Designing a minibinder against a Clostridium bacteriophage head-tail adaptor

A phenylalanine on a short helix marks the binding site on this target, a bacteriophage head-tail adaptor from Clostridium. Around it lie a proline, a glutamate and strands bearing both hydrophobic and charged side chains.

Target sequence: MDLNTRIDFIIEKNITDEDGFDISTKEVVYSCWANRKVLSASKEFLSSGTDNYKEVVSFGVRYCPFTSELDSLSYKIKHKGKTYNIIQVDDTSKDFIYFKGENVNGQ

Starting binder, 67 residues: PLSEQEKDEITWSAYRYIFSKKDKGELTEEDIEELVNYLKQIFSPEQVRGIKRLFYLALKKQKERQQ

The two are predicted to dock like this:
């Protein structure tokens, strides 16, 4: 498997600033090389006339005990400015672990 | 100066060490702080903060299993 692109595993935290506004912070906890494979990309038209675009990608990384313990509810993957929600983890191989990530509207 | 790949190997090895100790129930705060002090010589403060957070997550998971 060709690990030729960089990804970051991030934790998003919601904090309240001194003015009482809720803000989201993103903290990188691990960075590595990955294999990125687009699994699907779809476009939906919402009743409001707004487009909704979803991209599902598989990120394969070298197996590490740390990566197998990432809680998909707590961590996201950042790649080239896009944030992916982890929707599935395949850790059945001893050599690689695969994260299925979903990105909405290129955000 | 270390290459990006050399730095990746250091972080991978550090995580492997910490999580191996966690799985054995042997991880201590002293283990974490000693490794963090070493990593401060290699990585930026921002990077060390993220790495340290994950080390302490491992310690938290160890404590939860021991309860």

The binder meets the target with its first and third helices. Each variant makes several replacements in the incumbent, the best design so far. All structures and outcomes are computed predictions, and experiments might show something different.

1. What do E4N, E9D, Y15F and L57M do to the starting design? Predicted binding is essentially unchanged. In the binder's first helix, Asn4 gives up a salt bridge to target Arg6, while Asp9 preserves one to target Arg62. Without the tyrosine hydroxyl, binder Phe15 loses the hydrogen bond to the target's Val29 backbone, but still lies against Tyr30 and Phe66 and adds Cys64. Binder position 57 stays marginal. A new hydrogen bond from binder Asp8 to the target's Trp33 backbone may help offset the losses. The starting design remains the incumbent.

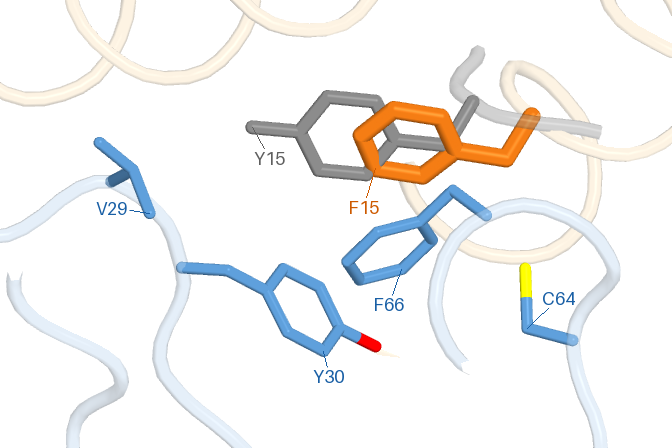
Y15F, with the old side chain gray, the new one orange, and target Val29, Tyr30, Cys64 and Phe66 blue. Dashes in these pictures mark polar contacts in a single prediction; the text counts only contacts that most of the models share.

2. How does a variant with E9Y, R53H and L54V fare? It ranks far higher and becomes the incumbent. In the binder's third helix, His53 hydrogen-bonds to target Glu27 in place of arginine's salt bridge, and Val54 rests on target Val29 where leucine met Phe66 and Tyr75. Binder Tyr9 drops the salt bridge to target Arg62 and finds no lasting partner, while binder Trp12 leaves Arg62 for the target's Tyr30, Tyr63 and Pro65. The smaller third-helix side chains may let the binder settle more snugly, though no single replacement can be credited.

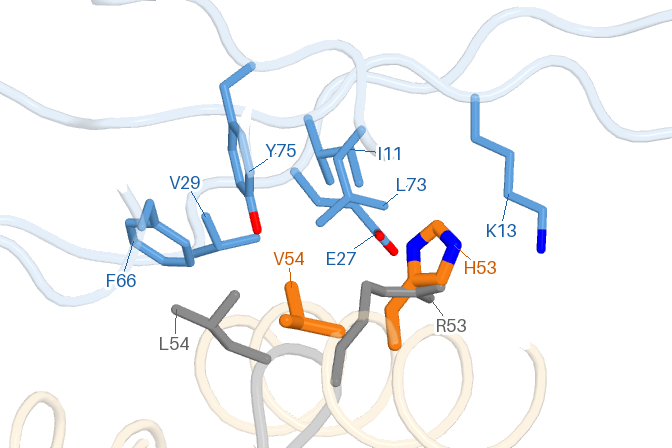
R53H and L54V among target residues including Lys13, Glu27, Val29 and Phe66.

3. What follows from D8Q, Y15Q, R16P and K61I? Predicted binding is greatly reduced, and the binder cannot be placed reliably. The incumbent's Asp8 and Lys61 pair with target Arg6 and Glu69, and neutral replacements cannot keep those salt bridges. The binder also loses its Tyr15 ring, and proline at position 16 probably disturbs the first helix.

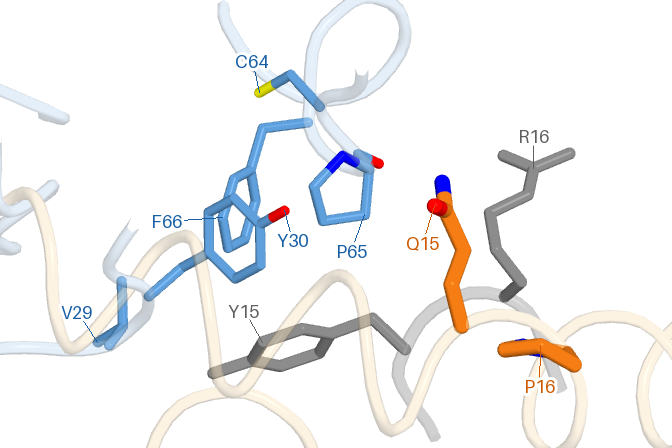
Y15Q and R16P laid onto the incumbent's pose, near target Tyr30, Pro65 and Phe66.

4. Where do R16K, F19M, R49Y and L57Y leave the design? It ranks far lower, with no dependable model of the complex. The incumbent's Phe19 covers target Pro65, Phe66 and Glu69, and its Leu57 meets target Leu73. Flexible methionine may be a poor substitute for the ring, and tyrosines may crowd the third helix, but the cause is unresolved.

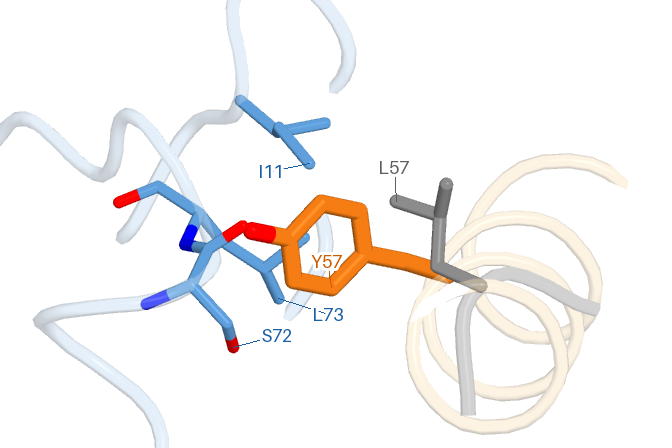
L57Y overlaid on the incumbent's pose, with target Ile11, Ser72 and Leu73.

5. What happens with E4Q, D8E and Y15A? Predicted binding is sharply reduced, and the binder's position becomes uncertain. The first two replacements alter the acidic partners of target Arg6. Alanine removes nearly all of binder Tyr15, which spans target Val29, Tyr30, Pro65 and Phe66. A methyl group cannot cover that patch, which plausibly contributes to the drop.

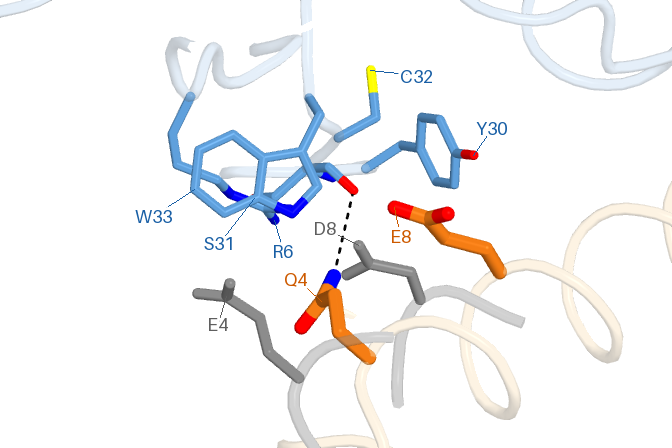
D8E and E4Q beside target Arg6 and the stretch from Tyr30 to Trp33.

6. How do E4D, T11A, Y15F and F19Y affect the ranking? The variant ranks far lower. Binder Asp4 loses the salt bridge to target Arg6, while binder Ala11 and Tyr19 keep their predecessors' partners. The binder's Phe15 loses both the backbone hydrogen bond and the packing with target Val29 and Pro65, and its Trp12 and His53 also shed contacts. Y15F is tolerated in the first variant, so any cost seems to depend on the surrounding sequence.

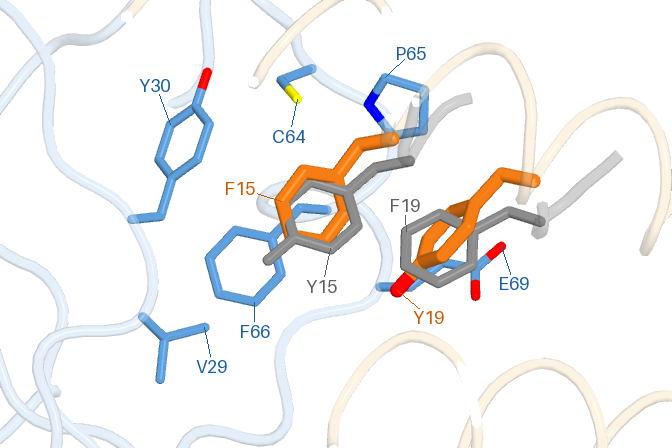
Y15F and F19Y with target Val29, Tyr30, Pro65, Phe66 and Glu69.

7. What is the effect of Q5D, F19Y and V54M? Predicted binding is reduced. Binder Asp5 gains a hydrogen bond to target Trp33, binder Met54 reaches target Phe66, and the ring at position 19 keeps its neighbors. However, the binder's Trp12 loses its packing against target Tyr63, its Tyr15 leaves target Pro65, and its His53 no longer bonds to target Glu27. The new contacts may come at the price of a poorer overall fit.

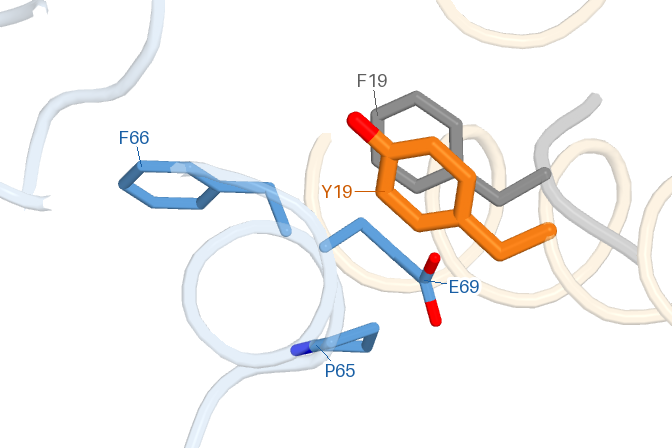
F19Y next to target Pro65, Phe66 and Glu69.

8. What about D8R, Y15V and F19I? This variant ranks far lower and yields no trustworthy bound arrangement. Binder Arg8 puts a positive charge where aspartate paired with target Arg6, so repulsion is likely. Valine and isoleucine, though hydrophobic, lack the broad rings that lay against target Pro65 and Phe66.

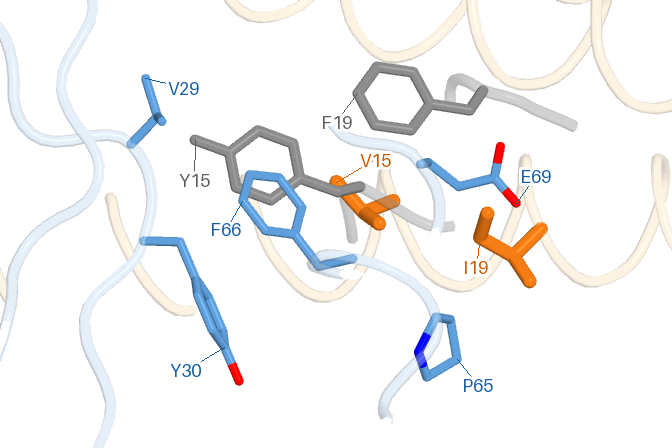
Y15V and F19I with target Val29, Tyr30, Pro65, Phe66 and Glu69.

9. How does the design respond to E4D, D8N and K22L? Predicted binding is heavily reduced, leaving the docking in doubt. Binder Asn8 and Leu22 cannot form the incumbent's salt bridges to target Arg6 and Glu69, and binder Asp4 has less reach than glutamate. With the aromatic residues unedited, this suggests that charge pairs toward the ends of the first helix help position it.

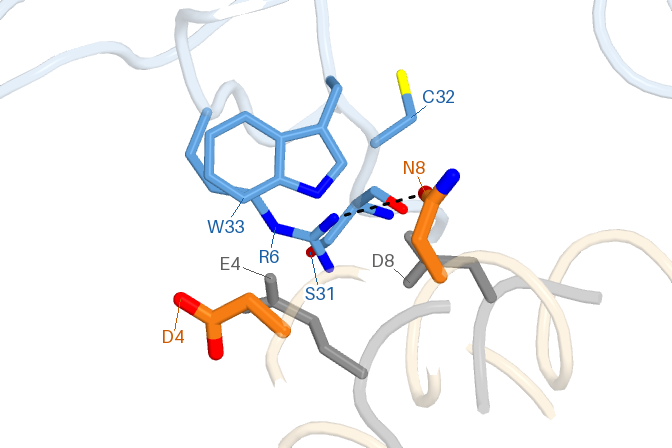
D8N and E4D near target Arg6, Ser31, Cys32 and Trp33.

10. Where does a variant carrying E4V, Y15F, R49K and L57I rank? Far lower than the incumbent. Binder Val4 cannot pair with target Arg6, and binder Phe15 again lacks the hydrogen bond to target Val29. The binder's Lys49 gains packing with target Glu27, but its Ile57 leaves target Leu73. Perhaps more telling, binder Trp12 loses its seat on target Tyr30, Tyr63 and Pro65.

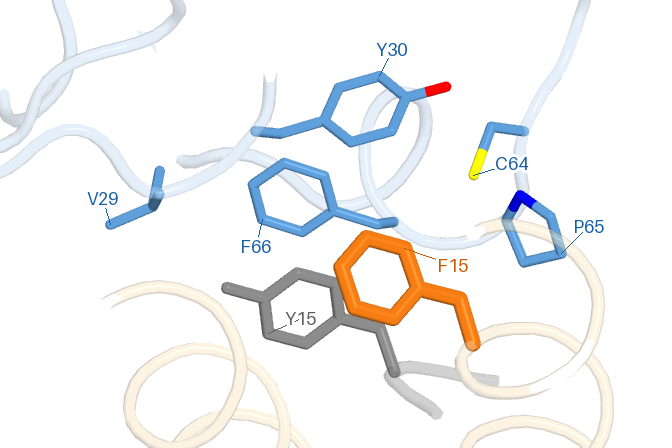
Y15F amid target Val29, Tyr30, Cys64, Pro65 and Phe66.

11. What comes of T11M, Y15R and F19Y? Predicted binding is much reduced, and no clear binding mode emerges. Binder Arg15 brings a flexible, charged side chain to a largely nonpolar patch, and binder Met11 adds bulk where threonine met target Tyr30. Either could spoil the fit, and a contribution from F19Y cannot be excluded.

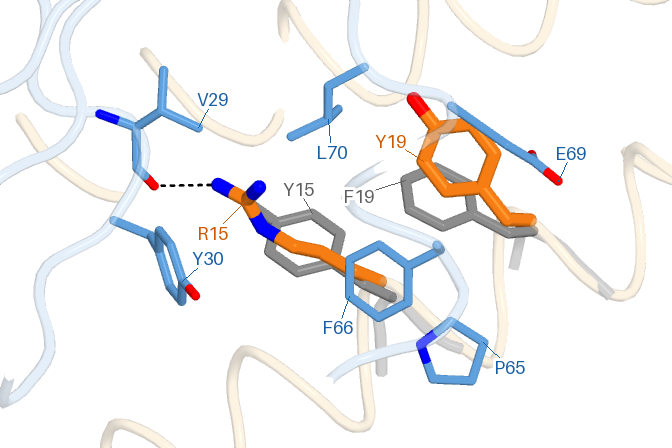
Y15R and F19Y with target residues including Val29, Tyr30, Phe66 and Glu69.

12. How do Y15E, K22E, L57N and K61M play out? The variant ranks far lower, without a reliable placement. Both lysines that paired with target Glu69 are gone, and binder Glu22 may repel it. Glutamate at binder position 15 would also be costly to bury where the tyrosine ring sat.

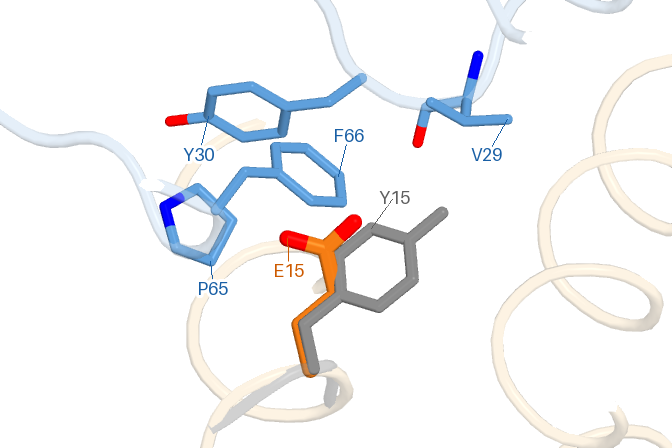
Y15E superimposed on the incumbent's pose, with target Val29, Tyr30, Pro65 and Phe66.

13. What do E4T, T11S, F19H and I51T bring? Predicted binding is improved, and this variant is the new incumbent. Binder His19 trades phenylalanine's packing for a hydrogen bond to target Glu69, a suitable partner for a polar ring. The binder's Ser11 stays against target Tyr30, and its Thr51 only grazes target Val28 and Val29. Elsewhere, binder Trp12 hydrogen-bonds to the target's Tyr63 backbone, and the backbones of binder Glu46 and target Val28 bond to each other. Together these gains may outweigh the salt bridge to target Arg6 that binder Thr4 gives up.

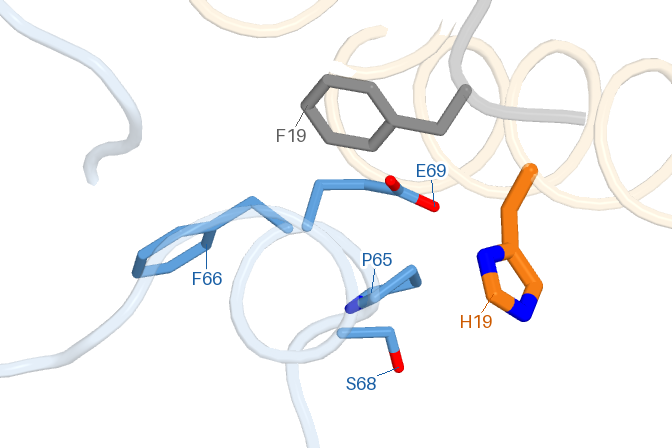
F19H beside target Pro65, Phe66, Ser68 and Glu69.

14. What results from T4Y, Y15P and R49E? Predicted binding is greatly reduced, and the complex cannot be modelled with confidence. Proline removes the ring and hydroxyl of binder Tyr15 and probably kinks the first helix. Binder Glu49 would also set a negative charge beside target Glu27, where arginine rested.

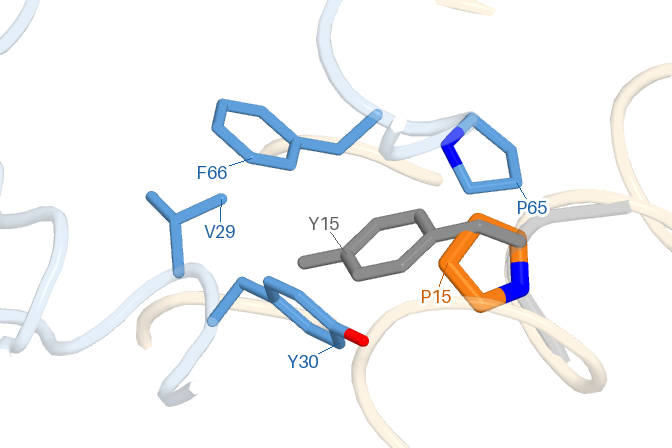
Y15P laid onto the incumbent's pose, with target Val29, Tyr30, Pro65 and Phe66.

15. How does a variant with Q5M, K22R and L57F compare? It ranks far lower. Binder Arg22 keeps the salt bridge to target Glu69 but not lysine's packing, and binder positions 5 and 57 lose contacts that were already faint. The binder's Trp12 slips off target Tyr30, and its Tyr15 off target Pro65. These modest shifts only partly explain so large a drop.

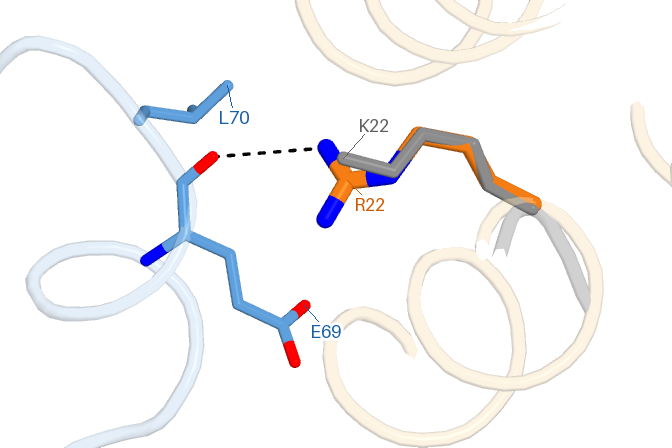
K22R near target Glu69 and Leu70, with the old binder laid onto the new pose.

16. What happens with G50A, A58I and K61R? The variant ranks far lower, with no convincing bound structure. The incumbent's Gly50 skims the target strand from Glu27 to Val29, while its Ala58 and Lys61 meet target Glu69. Every replacement adds bulk, which may keep the third helix from approaching closely.

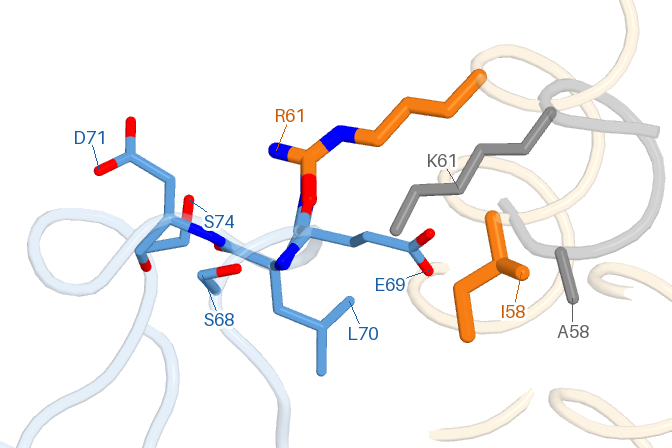
K61R and A58I with target Ser68, Glu69, Leu70, Asp71 and Ser74.

The best design overall is variant 13, which keeps E9Y, R53H and L54V and adds E4T, T11S, F19H and I51T. It ranks far higher than the start, and its interface is predicted with confidence.

Final sequence: PLSTQEKDYISWSAYRYIHSKKDKGELTEEDIEELVNYLKQIFSPEQVRGTKHVFYLALKKQKERQQ

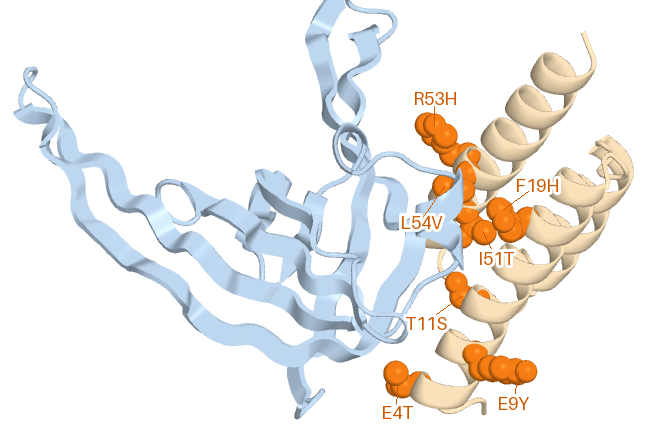
The final complex, with the target pale blue, the binder pale orange and side chains that differ from the start as orange spheres.

What does this target want from a binder? The predictions favor an aromatic center on the first helix: binder Trp12 and Tyr15 cover the target's Tyr30, Pro65 and Phe66 patch and hydrogen-bond to its backbone. Around that center, they favor an acid at binder position 8 for target Arg6, and binder His19, Lys22 and Lys61 for target Glu69. On the third helix, the preferred design sets binder His53 by target Lys13 and Glu27 and binder Val54 on target Val29, and keeps binder positions 50 and 58 small. Salt bridges from binder positions 4 and 9 appear dispensable.

Because replacements come in groups, these preferences are inferences. The predictions argue against a nonaromatic residue at binder position 15, proline within the first helix, extra bulk on the third helix's contact face, and neutralizing or reversing the charges at binder positions 8, 22 and 61.